Fitting a nanobody to a PTS sugar transporter subunit IIB

A binder at this site must cover greasy side chains exposed on a helix while accommodating the charged groups around them and the backbone of a neighboring strand. Burying nonpolar surface is favorable, but stripping water from a polar group costs energy unless a new partner replaces it. The target is subunit IIB of a PTS sugar transporter from Bacillota, and the binder is a 122-residue nanobody.

Target sequence: MRIMLVCAGGMSTSILVLKMQEACKKQNIKNEIWAIDYCSIKRYVGKVDIVLIAPQIANYISDIQHIMKKETKVYKIEEQAYGLMNGEKILESAMKKYEMEKDCE

Starting nanobody: QVQLQESGGGLVQAGGSLRLSCAASGNLSNLVIMGWYRQAPGKERELVAGILIDGRTYYADSVKGRFTISRDNAKNTVYLQMNSLKPEDTAVYYCAVLERRNGVVFIPDPYWGQGTQVTVSS

Here is the predicted structure of the unmutated complex.
Amino acid sequence: MRIMLVCAGGMSTSILVLKMQEACKKQNIKNEIWAIDYCSIKRYVGKVDIVLIAPQIANYISDIQHIMKKETKVYKIEEQAYGLMNGEKILESAMKKYEMEKDCE
Amino acid sequence: QVQLQESGGGLVQAGGSLRLSCAASGNLSNLVIMGWYRQAPGKERELVAGILIDGRTYYADSVKGRFTISRDNAKNTVYLQMNSLKPEDTAVYYCAVLERRNGVVFIPDPYWGQGTQVTVSS
Repeated sequence: MRIMLVCAGGMSTSILVLKMQEACKKQNIKNEIWAIDYCSIKRYVGKVDIVLIAPQIANYISDIQHIMKKETKVYKIEEQAYGLMNGEKILESAMKKYEMEKDCE
Repeated sequence: QVQLQESGGGLVQAGGSLRLSCAASGNLSNLVIMGWYRQAPGKERELVAGILIDGRTYYADSVKGRFTISRDNAKNTVYLQMNSLKPEDTAVYYCAVLERRNGVVFIPDPYWGQGTQVTVSS
């Protein structure tokens, strides 16, 4: 899957991307994971399966969903997992939600 | 465009210590993270430790409490102090630099050093 993290700017999501990639390696799961600032989001329309939004910009969820393709899933990162930089939990939560919503669609 | 020079590997007995160093040069304007990965025979390269340009650090669970990453900003050099070494730490250790591509996107696809062998005998 193609998983994109979106933030307002800064270094915190880079650690999350690395930890999420390591979790994929441990589970033998092949995902493409990267991070961008919100200002670049239009460059990635049609190129992403899951968008994960940093809690600090959660108020943009509706705007992001409007910009993205209908089939792109947009989720907020849980504040506790974000604050702890728990990339494994963030990855597992996102994949679980995706599989549940994909099955209903 | 980034060049990495590693040193400090070697043979050590279990319970011993080694200090790895890695000097980075070239165009570092998009640098986000300097760090260390390792690759044991027959396994994939795995993340060991990293330090963000703002000084925050992170460690793989397998090395927490035993390994310490640090950086000398003036020299663009990162160090890995490895204490209480175990035979399972035996691997080639690679220095890694991670950057933002074109100033925009962070992709976890490092520039790699040449690697330095660490061997821990029991």

All structures and binding outcomes here are predicted by computation, and none is measured. Residues are numbered sequentially along each chain, without an antibody numbering scheme. Each step alters the template, meaning the best design so far, and substitutions always belong to the binder.

1. L52Y, I53F and F106I are introduced together. In CDR2, L52 rests on target M11 and I15, and I53 on M11. In CDR3, F106 lies against target S14, V17 and L18 and forms a backbone hydrogen bond with strand residue A35. The variant's affinity is estimated to be far lower than the template's. No reliable pose emerges. Two added rings may crowd M11, or isoleucine may underfill the space left by F106.

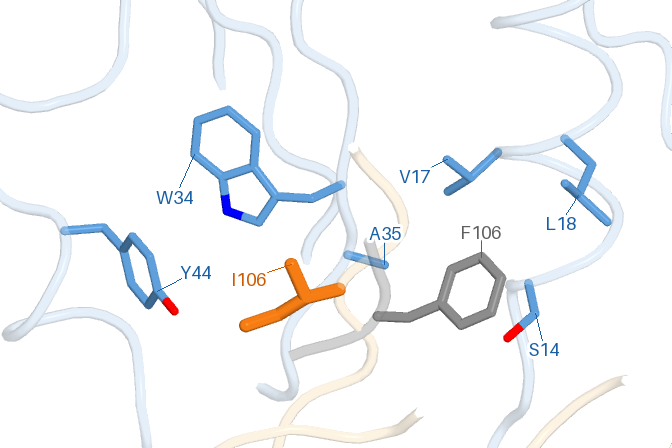
F106I is shown near target S14, V17, L18 and A35, with the old side chain gray, the new one orange and target residues blue. Each close-up shows one of several predicted models, with close polar atoms joined by dashes; only those that persist from model to model count as bonds in the text.

2. V104D, V105G and P108L all fall in CDR3. V104 grazes target A35 through D37, S40 and R43; V105 covers W34 and I36; P108 meets V17 and Q21, with a backbone hydrogen bond to the latter. Relative to the template, the substitutions greatly weaken the predicted association. The complex cannot be modelled confidently. Possible causes include a new negative charge near target D37, lost nonpolar packing and a loop loosened by gaining glycine and losing proline.

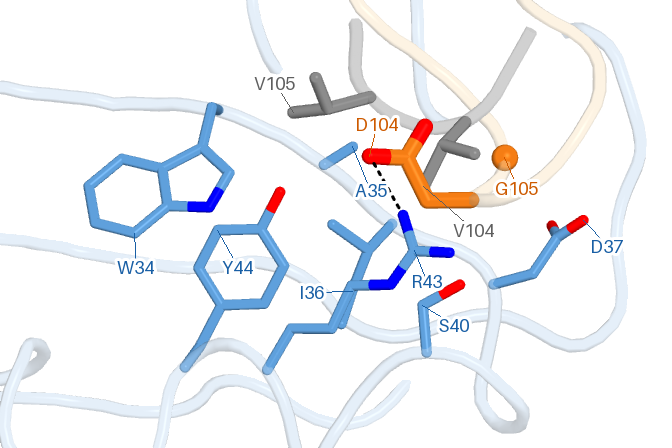
V104D and V105G appear beside target W34, I36, D37 and R43.

3. I33T in CDR1 accompanies L98I and R100K in CDR3. Binder I33 sits on target S14 and L18, L98 also meets L18, and R100 brushes M11. This binder is predicted to be a much weaker hit than the template. Its placement is uncertain. Threonine brings a hydroxyl to a largely greasy patch and isoleucine moves the branch point at 98, either of which could disturb the packing on target L18.

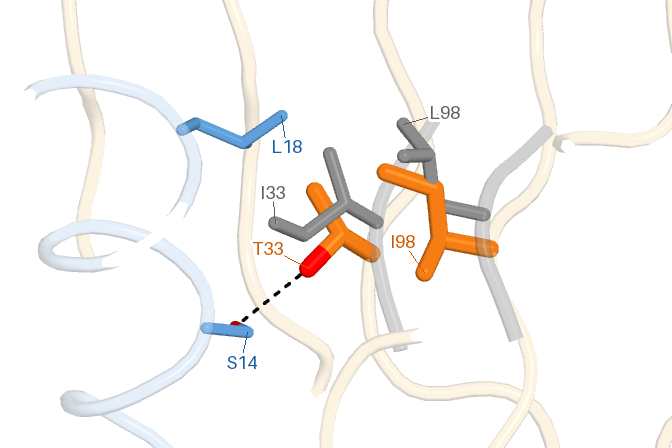
I33T and L98I are drawn with target S14 and L18.

4. V32I, L52R and F106W span all three loops. V32 lightly touches target M11 and S14, while L52 and F106 lie on the helix running from M11 to L18. Against the template, the variant likely loses on predicted binding by a wide margin. No dependable arrangement is found. Arginine puts a charge against methionine and isoleucine, and tryptophan may be too large, but their effects cannot be separated.

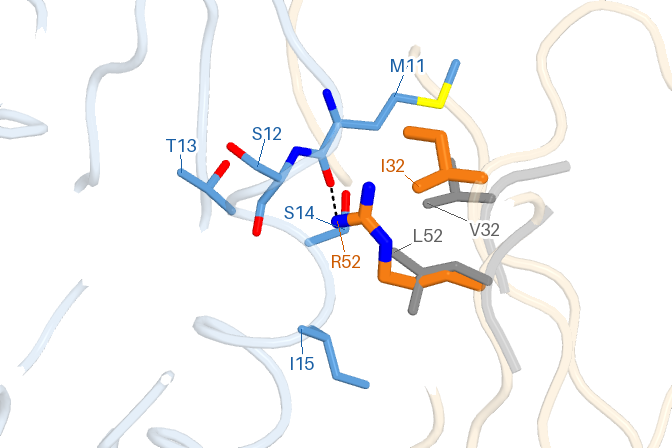
L52R and V32I are shown by target M11, S14 and I15.

5. I33V shortens the side chain resting on target S14 and L18, and D54N neutralizes a CDR2 residue that skims M11. With this pair, predicted binding goes down sharply. The model settles on no clear pose. Both changes are conservative, so either one methylene at 33 or the carboxylate at 54 may matter more than the contacts suggest.

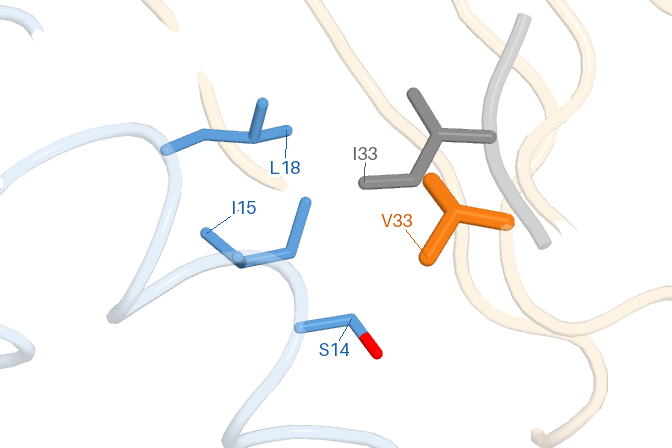
I33V appears with target S14, I15 and L18.

6. R56I replaces a CDR2 arginine that hydrogen bonds to target S12. The variant's affinity is estimated to be close to the template's. Isoleucine only grazes target I15 and M85, and elsewhere binder R100 gains a salt bridge with target D37. The bond to S12 seems dispensable, or is offset by that bridge. The starting design remains the template.

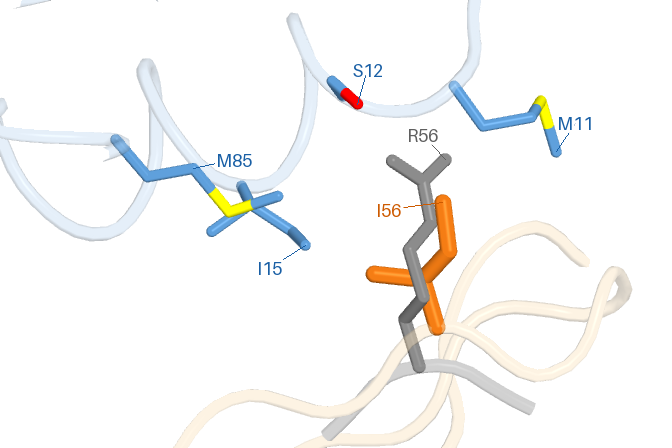
R56I is drawn among target M11, S12, I15 and M85.

7. L52I, R100K and F106Y alter two residues near target M11 and the ring against S14, V17 and L18. Relative to the template, they are predicted to weaken the association greatly. No trustworthy pose results. Tyrosine may bury a hydroxyl without a partner, although the reshaped side chain at 52 or the lysine could also be responsible.

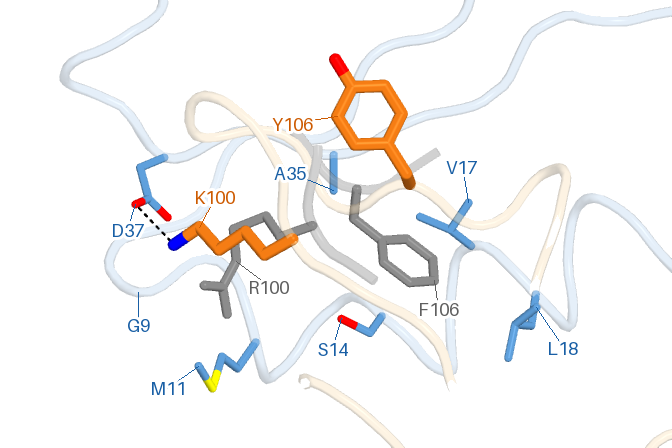
F106Y and R100K are shown with target M11, V17, L18 and D37.

8. I33V, F106S and P108I change residues that together cover target S14, V17, L18 and Q21. The resulting binder is predicted to be a far weaker hit than the template. It cannot be placed with confidence. Two side chains shrink and proline's constraint disappears, which plausibly leaves this face of the helix poorly covered.

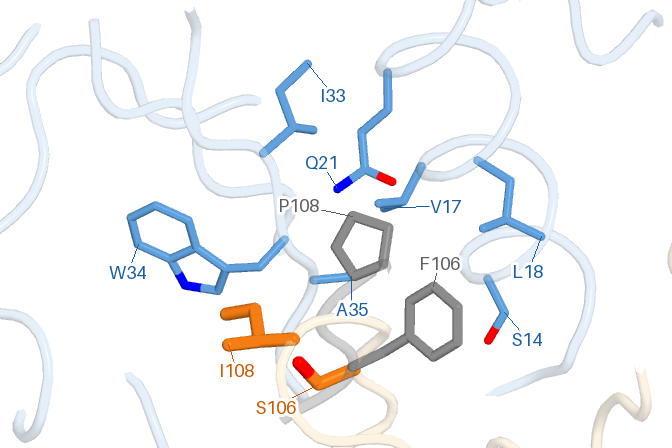
F106S and P108I appear near target V17, L18, Q21 and A35.

9. Y58F in CDR2 joins V104G and I107Y in CDR3. Y58 lies on target I15 and K19, V104 skims the stretch from A35 to R43, and I107 just reaches W34. Against the template, the variant likely wins on predicted binding by a wide margin. F58 now packs against target I15 and L18, Y107 settles on W34, and G104 only brushes A35. A less polar ring on the helix, aromatic packing on tryptophan and a freer turn could each contribute. All three substitutions enter the template.

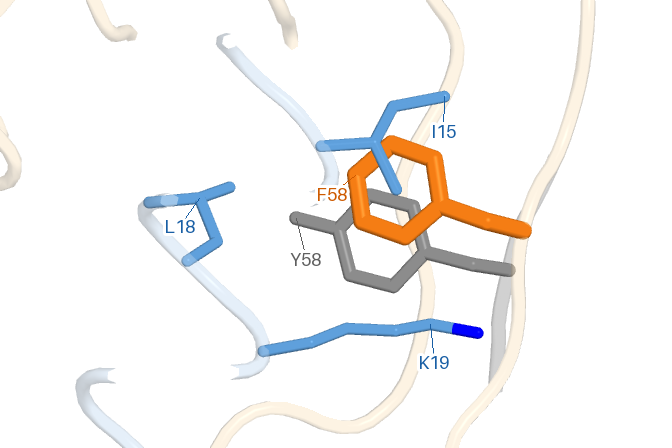
Y58F is drawn against target I15, L18 and K19.

10. N102P replaces a CDR3 asparagine that lightly touches target R43. Here predicted binding goes down steeply. Proline makes no lasting contact, and although binder R100 gains a salt bridge with target D37, L98 loses its packing on L18. Proline restricts the backbone and lacks an amide hydrogen, so it may distort the loop well beyond its own position.

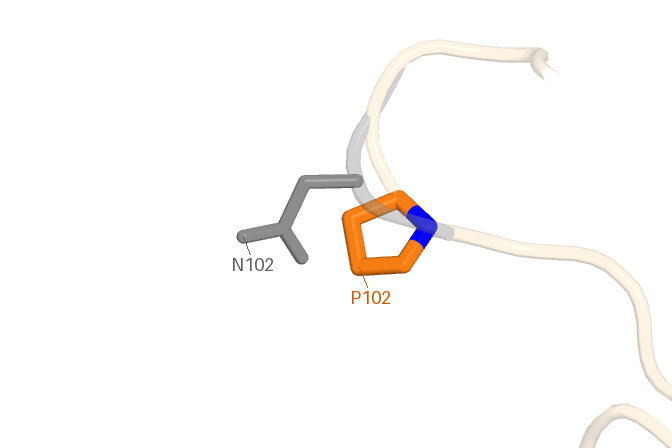
N102P is shown with no target residue close enough to draw.

11. L98F enlarges a CDR3 side chain that rests on target L18. The variant's affinity is estimated to be higher than the template's. Phenylalanine keeps the same partner, and its broad ring probably covers that leucine more completely. F98 is carried forward.

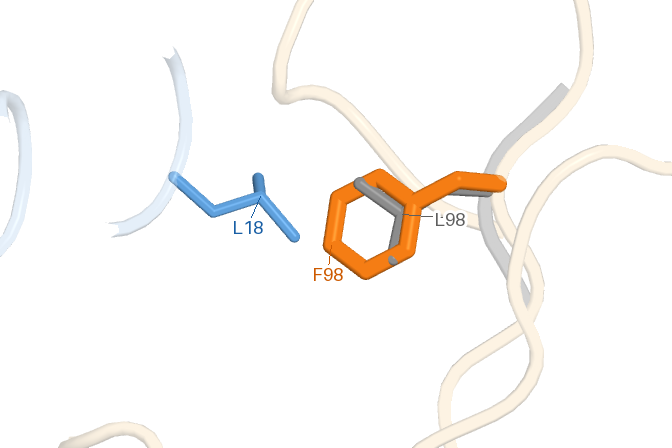
L98F appears beside target L18.

12. L52F, R56A and F106W change the packing on target M11 and I15, the hydrogen bond to S12 and the ring beside V17 and L18. Relative to the template, they markedly weaken the predicted association. No convincing pose is obtained. Since step 6 tolerates losing the arginine, crowding by the larger residues at 52 or 106 is the likelier explanation.

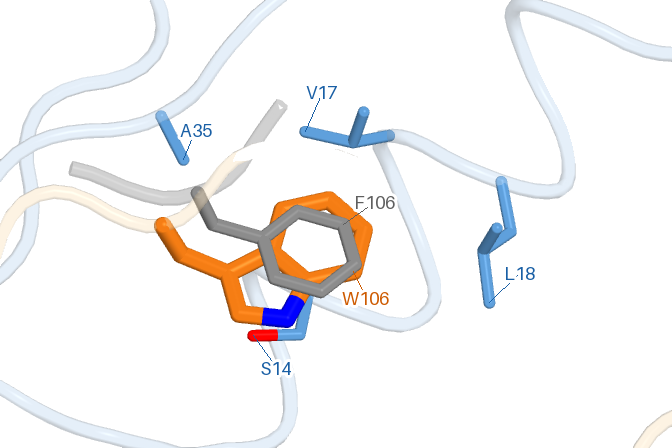
F106W is drawn with target S14, V17, L18 and A35.

13. L31V and V32L exchange neighboring side chains in CDR1. L31 has no persistent target contact, and V32 grazes S14. This binder is predicted to be a stronger hit than the template. V31 still makes no steady contact, but L32 packs on target M11. In CDR3, G103 gains a backbone hydrogen bond with target D37, and Y107 a hydrogen bond with Y44. Leucine's longer reach may help, as may a shift in how the loops sit. Both substitutions are kept.

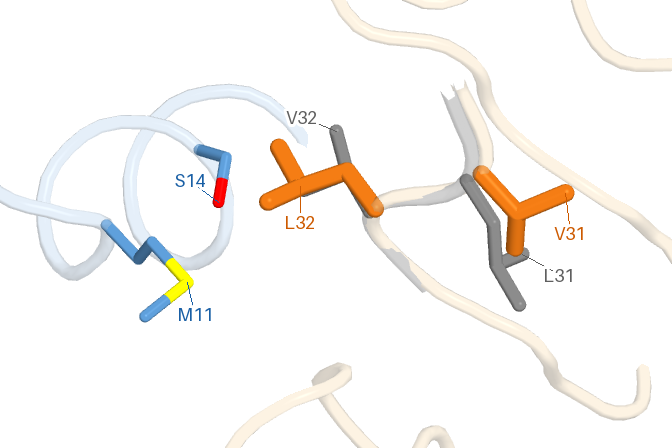
V32L and L31V are shown with target M11 and S14.

14. L52M, F106V and Y107P replace two residues on the target helix and the tyrosine that engages W34 and Y44. Against the template, the variant likely loses heavily on predicted binding. Its pose is unresolved. Two aromatic rings vanish, and proline may also disrupt the adjacent backbone pairing with target A35.

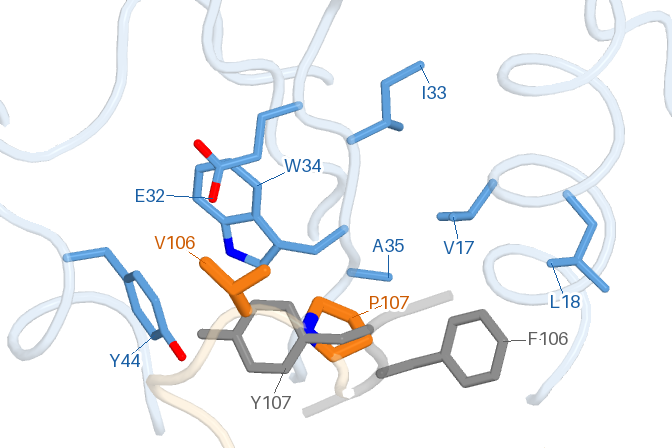
F106V and Y107P are overlaid on the template's pose near target V17, L18, W34 and Y44.

15. R100T removes an arginine that, in the current template, forms a salt bridge with target D37 and hydrogen bonds to the backbone of G9 and G10. Predicted binding stays about level. Threonine holds no steady contact, while binder N102 gains a backbone hydrogen bond with target R43. The arginine's bonds may do little more than repay the cost of displacing water. The template retains R100.

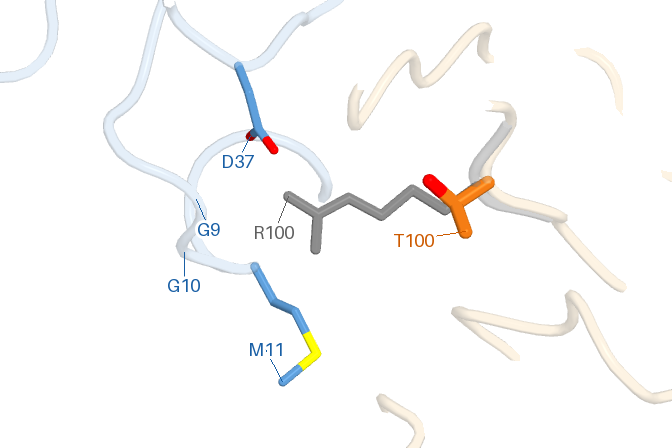
R100T appears near target G9, G10, M11 and D37.

16. N102Q lengthens the side chain that skims target R43. The variant's affinity is estimated to be near the template's. Glutamine makes the same glancing contact, consistent with the penalty in step 10 arising from proline's backbone. The template keeps N102.

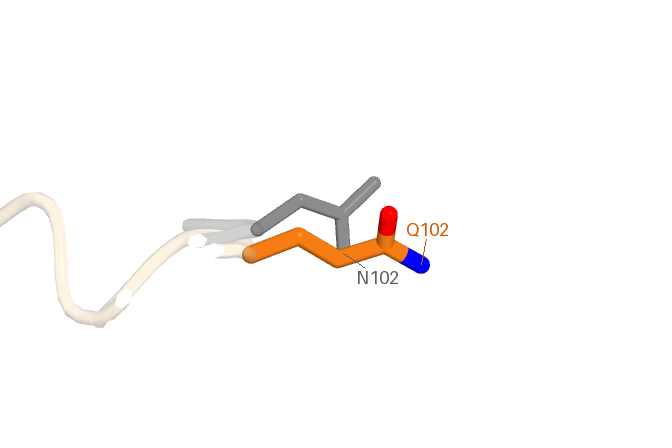
N102Q is shown without target residues, none being near enough to draw.

17. Y107F removes the hydroxyl from a ring that lies on target W34 and hydrogen bonds to Y44. Relative to the template, it leaves the predicted association essentially unchanged. Phenylalanine still packs on W34, suggesting that the hydrogen bond adds little. Y107 stays.

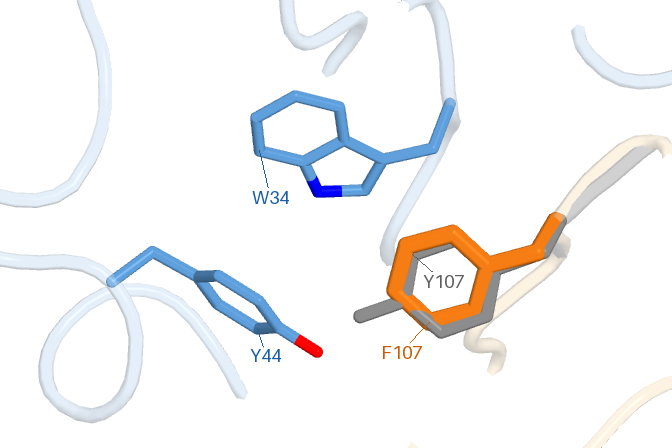
Y107F is drawn with target W34 and Y44.

18. I33T alone alters the CDR1 residue that now packs on target S14. This binder is predicted to be a much weaker hit than the template. No confident placement survives. A smaller, polar side chain apparently cannot fill this space, and that change may have sufficed for the loss in step 3.

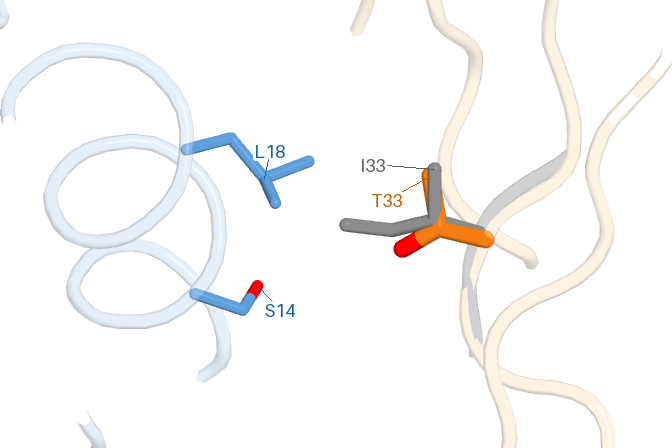
I33T is overlaid on the template's pose beside target S14 and L18.

The best design is the template from step 13, carrying L31V, V32L, Y58F, L98F, V104G and I107Y. Its interface is modelled with confidence, and its predicted binding is far better than the starting design's.

Final nanobody: QVQLQESGGGLVQAGGSLRLSCAASGNLSNVLIMGWYRQAPGKERELVAGILIDGRTFYADSVKGRFTISRDNAKNTVYLQMNSLKPEDTAVYYCAVFERRNGGVFYPDPYWGQGTQVTVSS

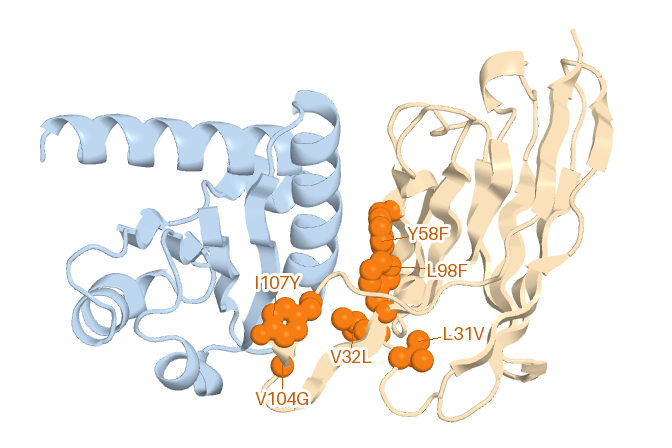
The final complex shows the target in pale blue, the binder in pale orange and side chains differing from the start as orange spheres.

The predictions favor close nonpolar coverage of the target helix. Binder L32, L52 and I53 gather around M11, I33 covers S14, and phenylalanines at 58, 98 and 106 meet L18, with P108 on V17 and Q21. The ring at 98 is the only gain traced to a single substitution. Along the target strand, CDR3 pairs its backbone with A35 and D37, and either tyrosine or phenylalanine at 107 suits W34. Framework residues R45 and L47 add contacts with target K25 and E22.

The polar side-chain bonds from binder positions 56, 100 and 107 each appear expendable. The predictions disfavor threonine at 33 and proline at 102. Every variant altering L52, F106 or P108 also fares far worse, though always with other changes present, so keeping those residues is the cautious choice.